Reading the interface of a minibinder and an archaeal DUF814 protein

The binder covers a patch of strands and loops on an archaeal DUF814 domain-containing protein, where leucine and phenylalanine side chains lie among acidic residues and lysines. It is an 89-residue minibinder that meets this surface mainly through its first and third helices. All structures and outcomes here are a model's predictions, plausible but untested by experiment.

Target sequence: MVKELKFREYFTSLGSLVLAGRNSKNNEEIVAQTEPEEIVLHTVKPGSPFVNIKDKKPTKQDILDAAIFCAKHSKDWRDNKEDVEVHIFKAKEIFKSKGMKEGTFGVKKFDVLKVKKFDIKKL

Starting binder: MAKISAKEFLKKLKRNIRFIVKAVLASMGLNNNYTEEQAKEVEEFIIKIAEKYLNKKPKGKKITKKEMEEIRKAFKEKKEEIEKILKGN

In silico complex, binder last:
């Protein structure tokens, strides 16, 4: 039996498909299906979906749309309702060390984007 | 909210089709159980679904967020057909 995986899915304003995990197991599945050069996002604080943009060359707007989506579904947003900082990285930078729990990963290299609460509220 | 034309959306979908297929197959639990040839057949199938939806729109007309969502749902509704492609049917 093929188990249906219920990723969060949506298209950015410019038509790029974005996927996000709903829980720790689902985040593992998000990471497992990435290609090395794809963009992945996760909030700086714990309790975030892993978000993946399925586009070879996402625009700055695609990345912003995905970051807002990532923040919207994060514990940081749920708890604080303030601006949310989001890591942006390539999938190849993701690693799993022994002892890391399901849905938890390390990231070797990343950029940081602060997502404004006003943008999160509009979503 | 920026919008793109149906033609631009289809072009973008085709450009990124390999990534999209991998995501679709992962959502079905099939990450590593297919050949390159099978993956290409799934690519063609997904593109045909998108073309069927988008050929209804006047050329140059902007696609809406709701229309993109309908296309996404159509991919998921065709799960059984995708499974047949992977099994050589």
């Amino acid at each position: 039996m093929v188990k249906e995986l219920k990723f969060r899915e949506y298209f950015t304003s410019l038509g790029s498909l974005v996927l996000a995990g709903r829980n720790s197991k689902n985040n593992e599945e998000i990471v497992a299906q990435t290609e090395p050069e794809e963009i992945v996002l996760h909030t700086v604080k714990p309790g975030s979906p892993f978000v993946n943009i399925k586009d070879k060359k996402p625009t700055k707007q695609d990345i912003l749309d995905a970051a807002i989506f990532c923040a919207k579904h994060s514990k940081d947003w749920r708890d604080n309702k303030e601006d949310v900082e989001v890591h942006i990285f390539k999938a190849k930078e993701i690693f799993k060390s022994k002892g890391m729990k399901e849905g938890t990963f390390g990231v070797k290299k990343f950029d940081v984007l602060k997502v404004k609460k006003f943008d999160i509220k509009k979503l | 909210m920026a919008k793109i034309s149906a033609k631009e959306f289809l072009k973008k979908l085709k450009r990124n089709i390999r990534f999209i297929v991998k995501a679709v197959l992962a959502s079905m639990g099939l990450n590593n159980n297919y050949t390159e040839e099978q993956a290409k057949e799934v690519e063609e199938f997904i593109i045909k679904i998108a073309e069927k939806y988008l050929n209804k729109k006047p050329k140059g007309k902007k696609i809406t967020k709701k229309e993109m969502e309908e296309i996404r749902k159509a991919f998921k509704e065709k799960k059984e057909e995708i499974e047949k492609i992977l099994k050589g049917n």

Each candidate is compared with its parent, the best design so far.

1. Is there any binding benefit from N16D + I20E? None; the pair is predicted to be a large liability. In the parent, binder N16 hydrogen-bonds to target D55 and the K56 backbone, while binder I20 rests against target L17. The candidate cannot be placed reliably on the target. Putting one acid beside an aspartate and another against a leucine is plausibly costly, though the two effects cannot be separated.

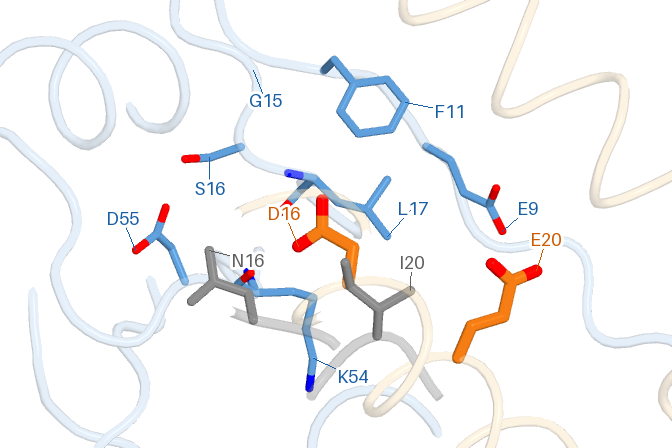
N16D + I20E laid onto the parent's pose near target L17, K54 and D55, with old side chains gray, new ones orange and target residues blue. Dashes in these pictures mark polar contacts in a single prediction; only those that persist from model to model count as bonds in the text.

2. Is A23Q deleterious to binding? Yes, it is predicted to be. Binder A23, in helix 1, nestles against target L19 and K54. Glutamine instead reaches target F7 and E9, hydrogen-bonding to the F7 backbone. The binder shifts and its N16 loses the bonds to target D55 and K56, which suggests that the original pose has little room at position 23.

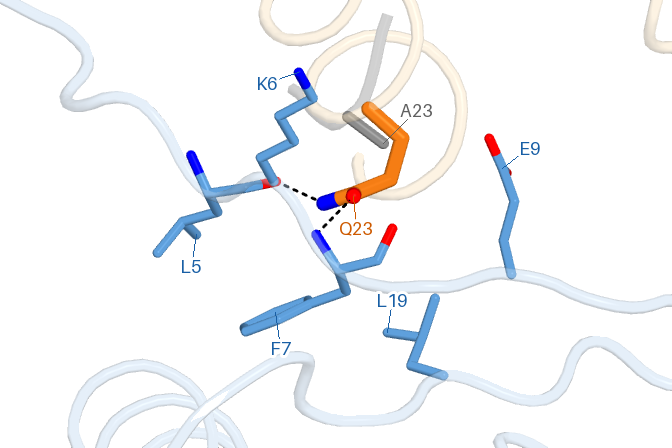
A23Q near target F7, E9 and L19, with the parent laid onto the candidate's pose.

3. Imagine a binder that differs from the parent only by F19L + K65Q: how would its affinity compare? Its predicted affinity is higher, and it becomes the parent. In helix 1, leucine keeps the phenylalanine's contacts with target E35, E38, K54, D55 and K56, so the ring seems dispensable. In helix 3, glutamine hydrogen-bonds to the target F11 backbone, where lysine had no lasting contact. That bond may help, but neither mutation is tested alone.

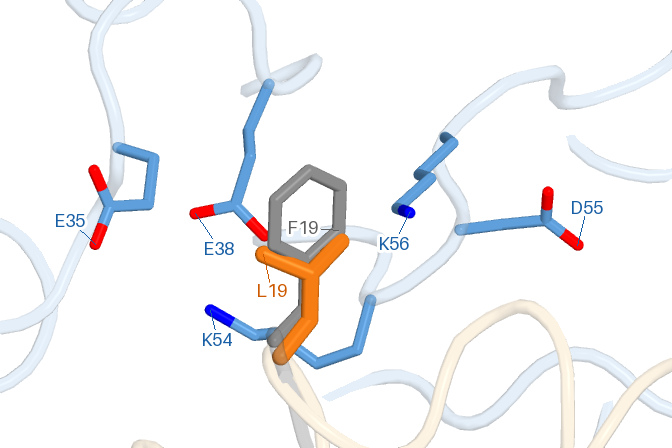
F19L among target E35, E38, K54, D55 and K56.

4. How does G29D measure up against the parent? It is predicted to outperform it and is carried forward. Glycine, in the loop after helix 1, only grazes target K6, whereas aspartate forms a salt bridge with it. Binder R18 also gains a salt bridge to target E35. These attractions apparently outweigh the like charge of nearby target E29.

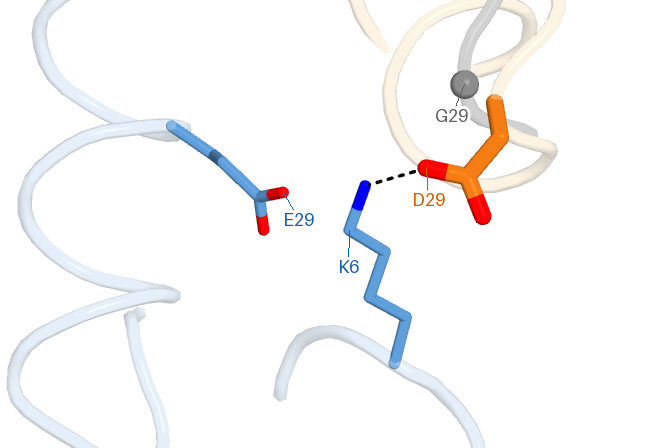
G29D beside target K6 and E29.

5. How does A2P + D29I change affinity for the target? It is expected to lower it sharply. Binder position 2, in the opening loop, only brushes the target before and after. Isoleucine gives up the salt bridge to target K6 and finds no stable partner. The pose moves, and binder K12 loses its links to target S16 and D62. The missing charge is a likely cause, although proline may contribute.

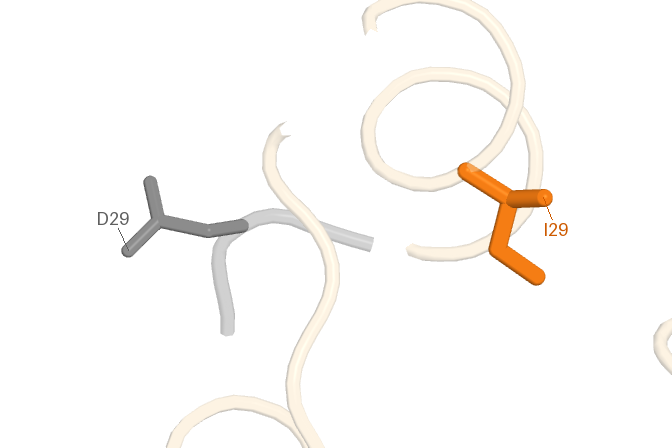
D29I with the parent laid onto the candidate's pose and no target residue near enough to draw.

6. True or false: would R72W boost affinity? False; predicted affinity stays about level, and the parent is kept. Binder R72, in helix 3, lies against target E9, F11 and L17 and forms a salt bridge with E9. Tryptophan touches the same residues and hydrogen-bonds to E9, which looks like an even exchange.

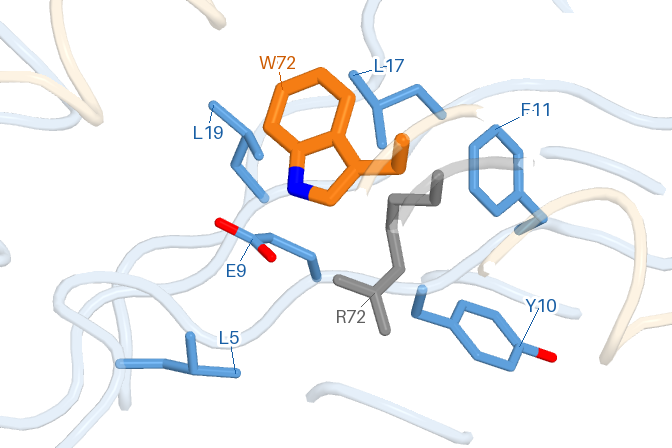
R72W near target E9, F11 and L17.

7. Does A2Y + A26Y bring any binding benefit? None; it is a predicted liability. Binder Y2 reaches target F11, T12 and S13. In helix 1, Y26 keeps alanine's contacts with target F7 and Q33 and adds A32, but loses the backbone hydrogen bond to target K6. Binder R18 and K22 also lose contacts with target E35. Bulk at position 26 may disturb how the helix sits, though either tyrosine could be responsible.

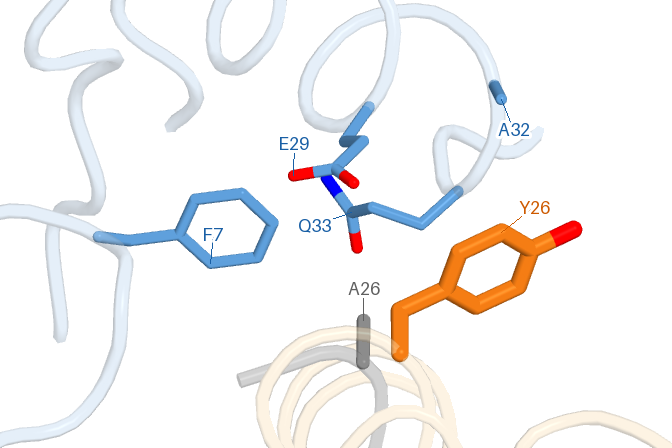
A26Y near target F7, A32 and Q33.

8. Is N16E + A26Y deleterious to binding? Yes, severely so in the prediction. The parent's N16 hydrogen-bonds to target D55 and K56, and its A26 backbone to target K6. No dependable pose emerges for the candidate, so its contacts are unknown. Repulsion between the new glutamate and target D55 could be compounding a poor fit of the tyrosine.

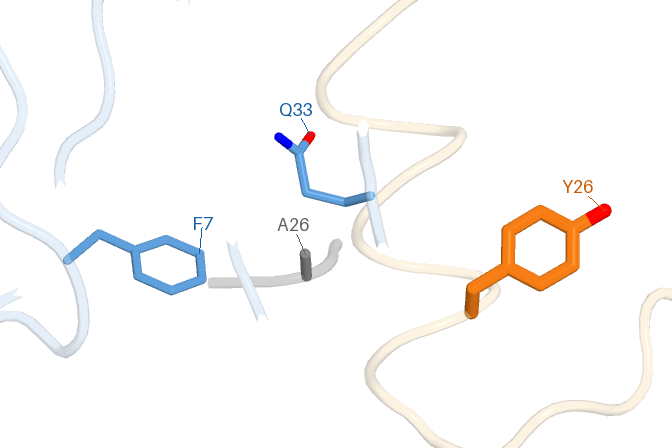
A26Y laid onto the parent's pose beside target F7 and Q33.

9. Suppose the parent carried R18D + Q65A: how would its affinity compare? Its computed affinity would be lower. Binder position 18, in helix 1, trades a salt bridge with target E35 for one with target K56. Alanine at 65 cannot make glutamine's hydrogen bond to the target F11 backbone. The new charge pair apparently fails to cover the combined losses.

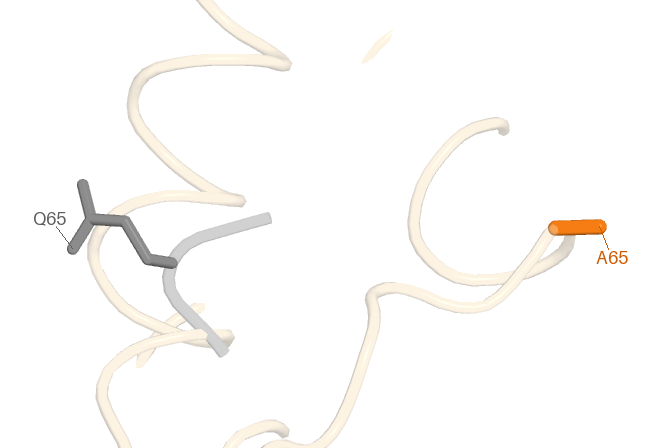
Q65A with the parent laid onto the candidate's pose and no target residue within drawing range.

10. How does A23H fare against the parent? It is predicted to underperform by a wide margin. Histidine keeps alanine's contact with target L19, leaves K54, reaches L17 and hydrogen-bonds to E9. Meanwhile binder L19 loses target E38 and K56, and binder I20 loses target L17. As with glutamine, a larger residue here seems to win its own contacts at its neighbours' expense.

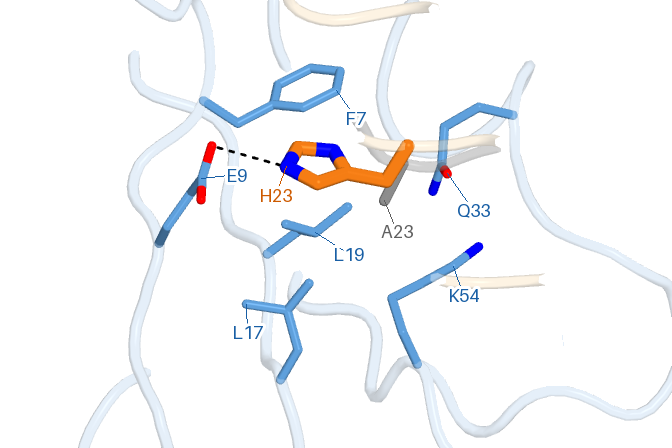
A23H among target E9, L17, L19 and K54.

11. What does A2T + D29W do to affinity? It lowers the modelled affinity. Binder T2 only skims target S13. Tryptophan lies against target K3 and K6 and hydrogen-bonds to the E4 backbone, but the salt bridge to K6 is gone, as is the one between binder R18 and target E35. This again suggests that charge serves position 29 better than bulk, although position 2 changes too.

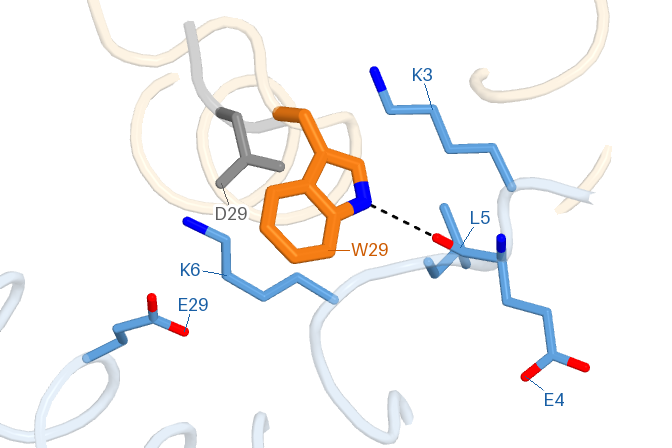
D29W near target K3, E4 and K6.

12. True or false: would K12R + E69L boost affinity? True; predicted affinity goes up, and this candidate becomes the parent. In helix 1, arginine keeps lysine's hydrogen bonds to target L14 and S16 and its salt bridges to D55 and D62, while fitting more closely against L14 and S16. In helix 3, leucine gives up glutamate's contact with target Y10 and its bond to the F11 backbone, and rests against F11 instead. Binder Q65 also settles against both residues. Closer packing at either site could explain the gain.

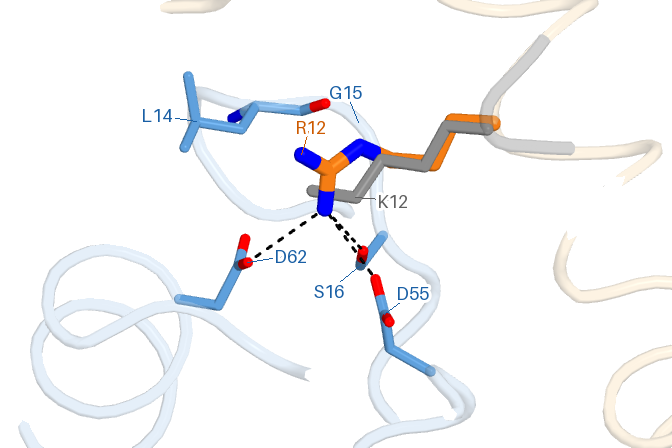
K12R with target L14, G15, S16, D55 and D62.

13. Is there any binding benefit from I20V? Neither benefit nor harm is predicted, so I20 stays. Isoleucine in helix 1 sits against target L17, while the shorter valine only brushes L17 and K54. The position seems to tolerate a slightly smaller nonpolar side chain.

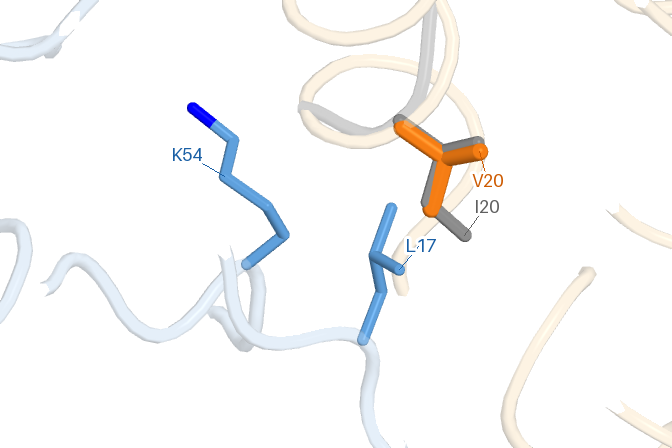
I20V beside target L17 and K54.

14. Is I4Y + N16H deleterious to binding? Yes, according to the prediction. In the opening loop, tyrosine keeps isoleucine's contact with target L14 and adds G15. Histidine preserves asparagine's hydrogen bonds to target D55 and K56, but the salt bridges from binder R12 to target D62 and from binder R15 to target D55 disappear. Either larger side chain may be unsettling this polar network.

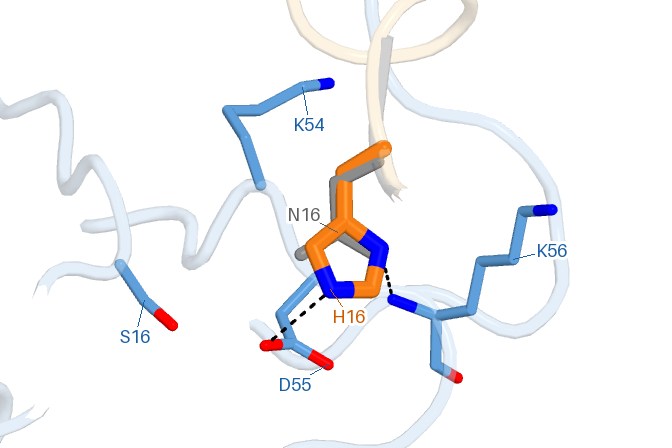
N16H near target K54, D55 and K56.

15. Imagine the parent with only E41K + R72W added: how would its affinity compare? Predicted affinity is roughly unchanged, and the parent stands. Binder position 41, in helix 2, makes no lasting target contact with either charge. Tryptophan at 72 keeps target E9 and F11 and exchanges L5 for L17 and L19. Its nonpolar contacts may offset the lost salt bridge to target E9, as may a new one from binder K76.

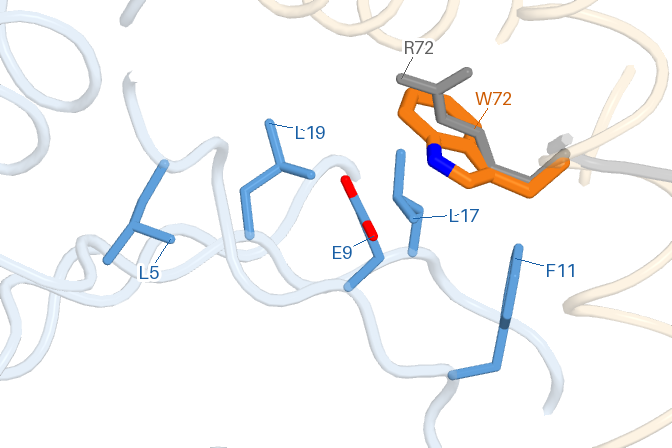
R72W in the E41K + R72W candidate, near target E9, F11, L17 and L19.

16. How does M28L + R72W perform beside the parent? It is expected to match it, and neither mutation is kept. Neither methionine nor leucine at binder position 28, in helix 1, engages the target steadily. Tryptophan swaps target L5 for L17 and replaces arginine's salt bridge to E9 with a hydrogen bond, while binder K76 again pairs with E9. The exchange once more appears balanced.

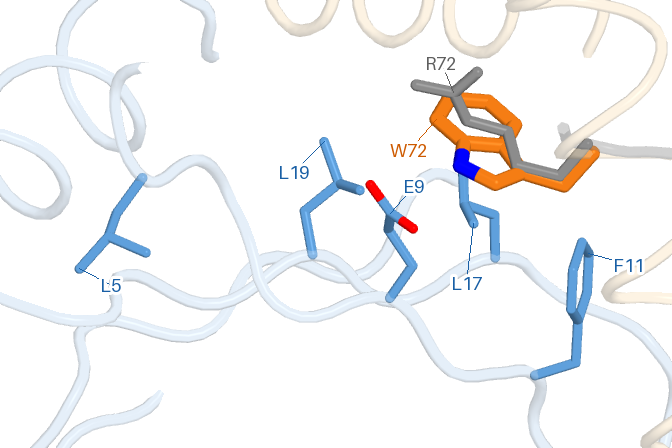
R72W in the M28L + R72W candidate, near target E9, F11 and L17.

The best design overall is candidate 12, which carries K12R + F19L + G29D + K65Q + E69L. It is predicted to be far better than the starting binder, and its interface is modelled with confidence.

Final binder: MAKISAKEFLKRLKRNIRLIVKAVLASMDLNNNYTEEQAKEVEEFIIKIAEKYLNKKPKGKKITQKEMLEIRKAFKEKKEEIEKILKGN

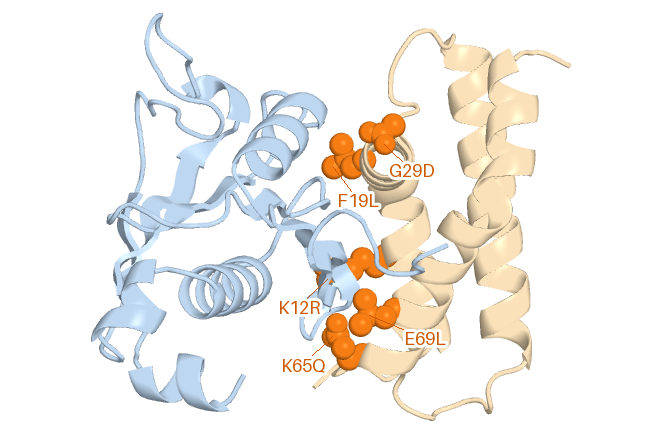
The final complex, with the target pale blue, the binder pale orange and the side chains that differ from the start as orange spheres.

For this target, the predictions favor a first helix that meets the acidic residues with positive and neutral polar groups: binder R12 and R15 at target D55, R12 also at target D62, and binder R18 and K22 at target E35, with asparagine at 16 supplying hydrogen bonds. Along the same helix they favor leucine at 19, isoleucine or valine at 20, and small alanines at 23 and 26. Aspartate at 29, facing target K6, is the only gain traced to a single mutation. In helix 3, binder Q65 bonds to the backbone of target F11 while binder M68 and L69 give that residue nonpolar contact, and position 72 accepts arginine or tryptophan.

The predictions argue most directly against bulk at binder position 23. On the weaker evidence of paired mutations, they also disfavor acids at 16, 18 or 20, histidine at 16, tyrosine at 26, hydrophobic residues at 29 and alanine at 65. They tend to favor added contacts that leave the existing hydrogen bonds and salt bridges of helix 1 in place.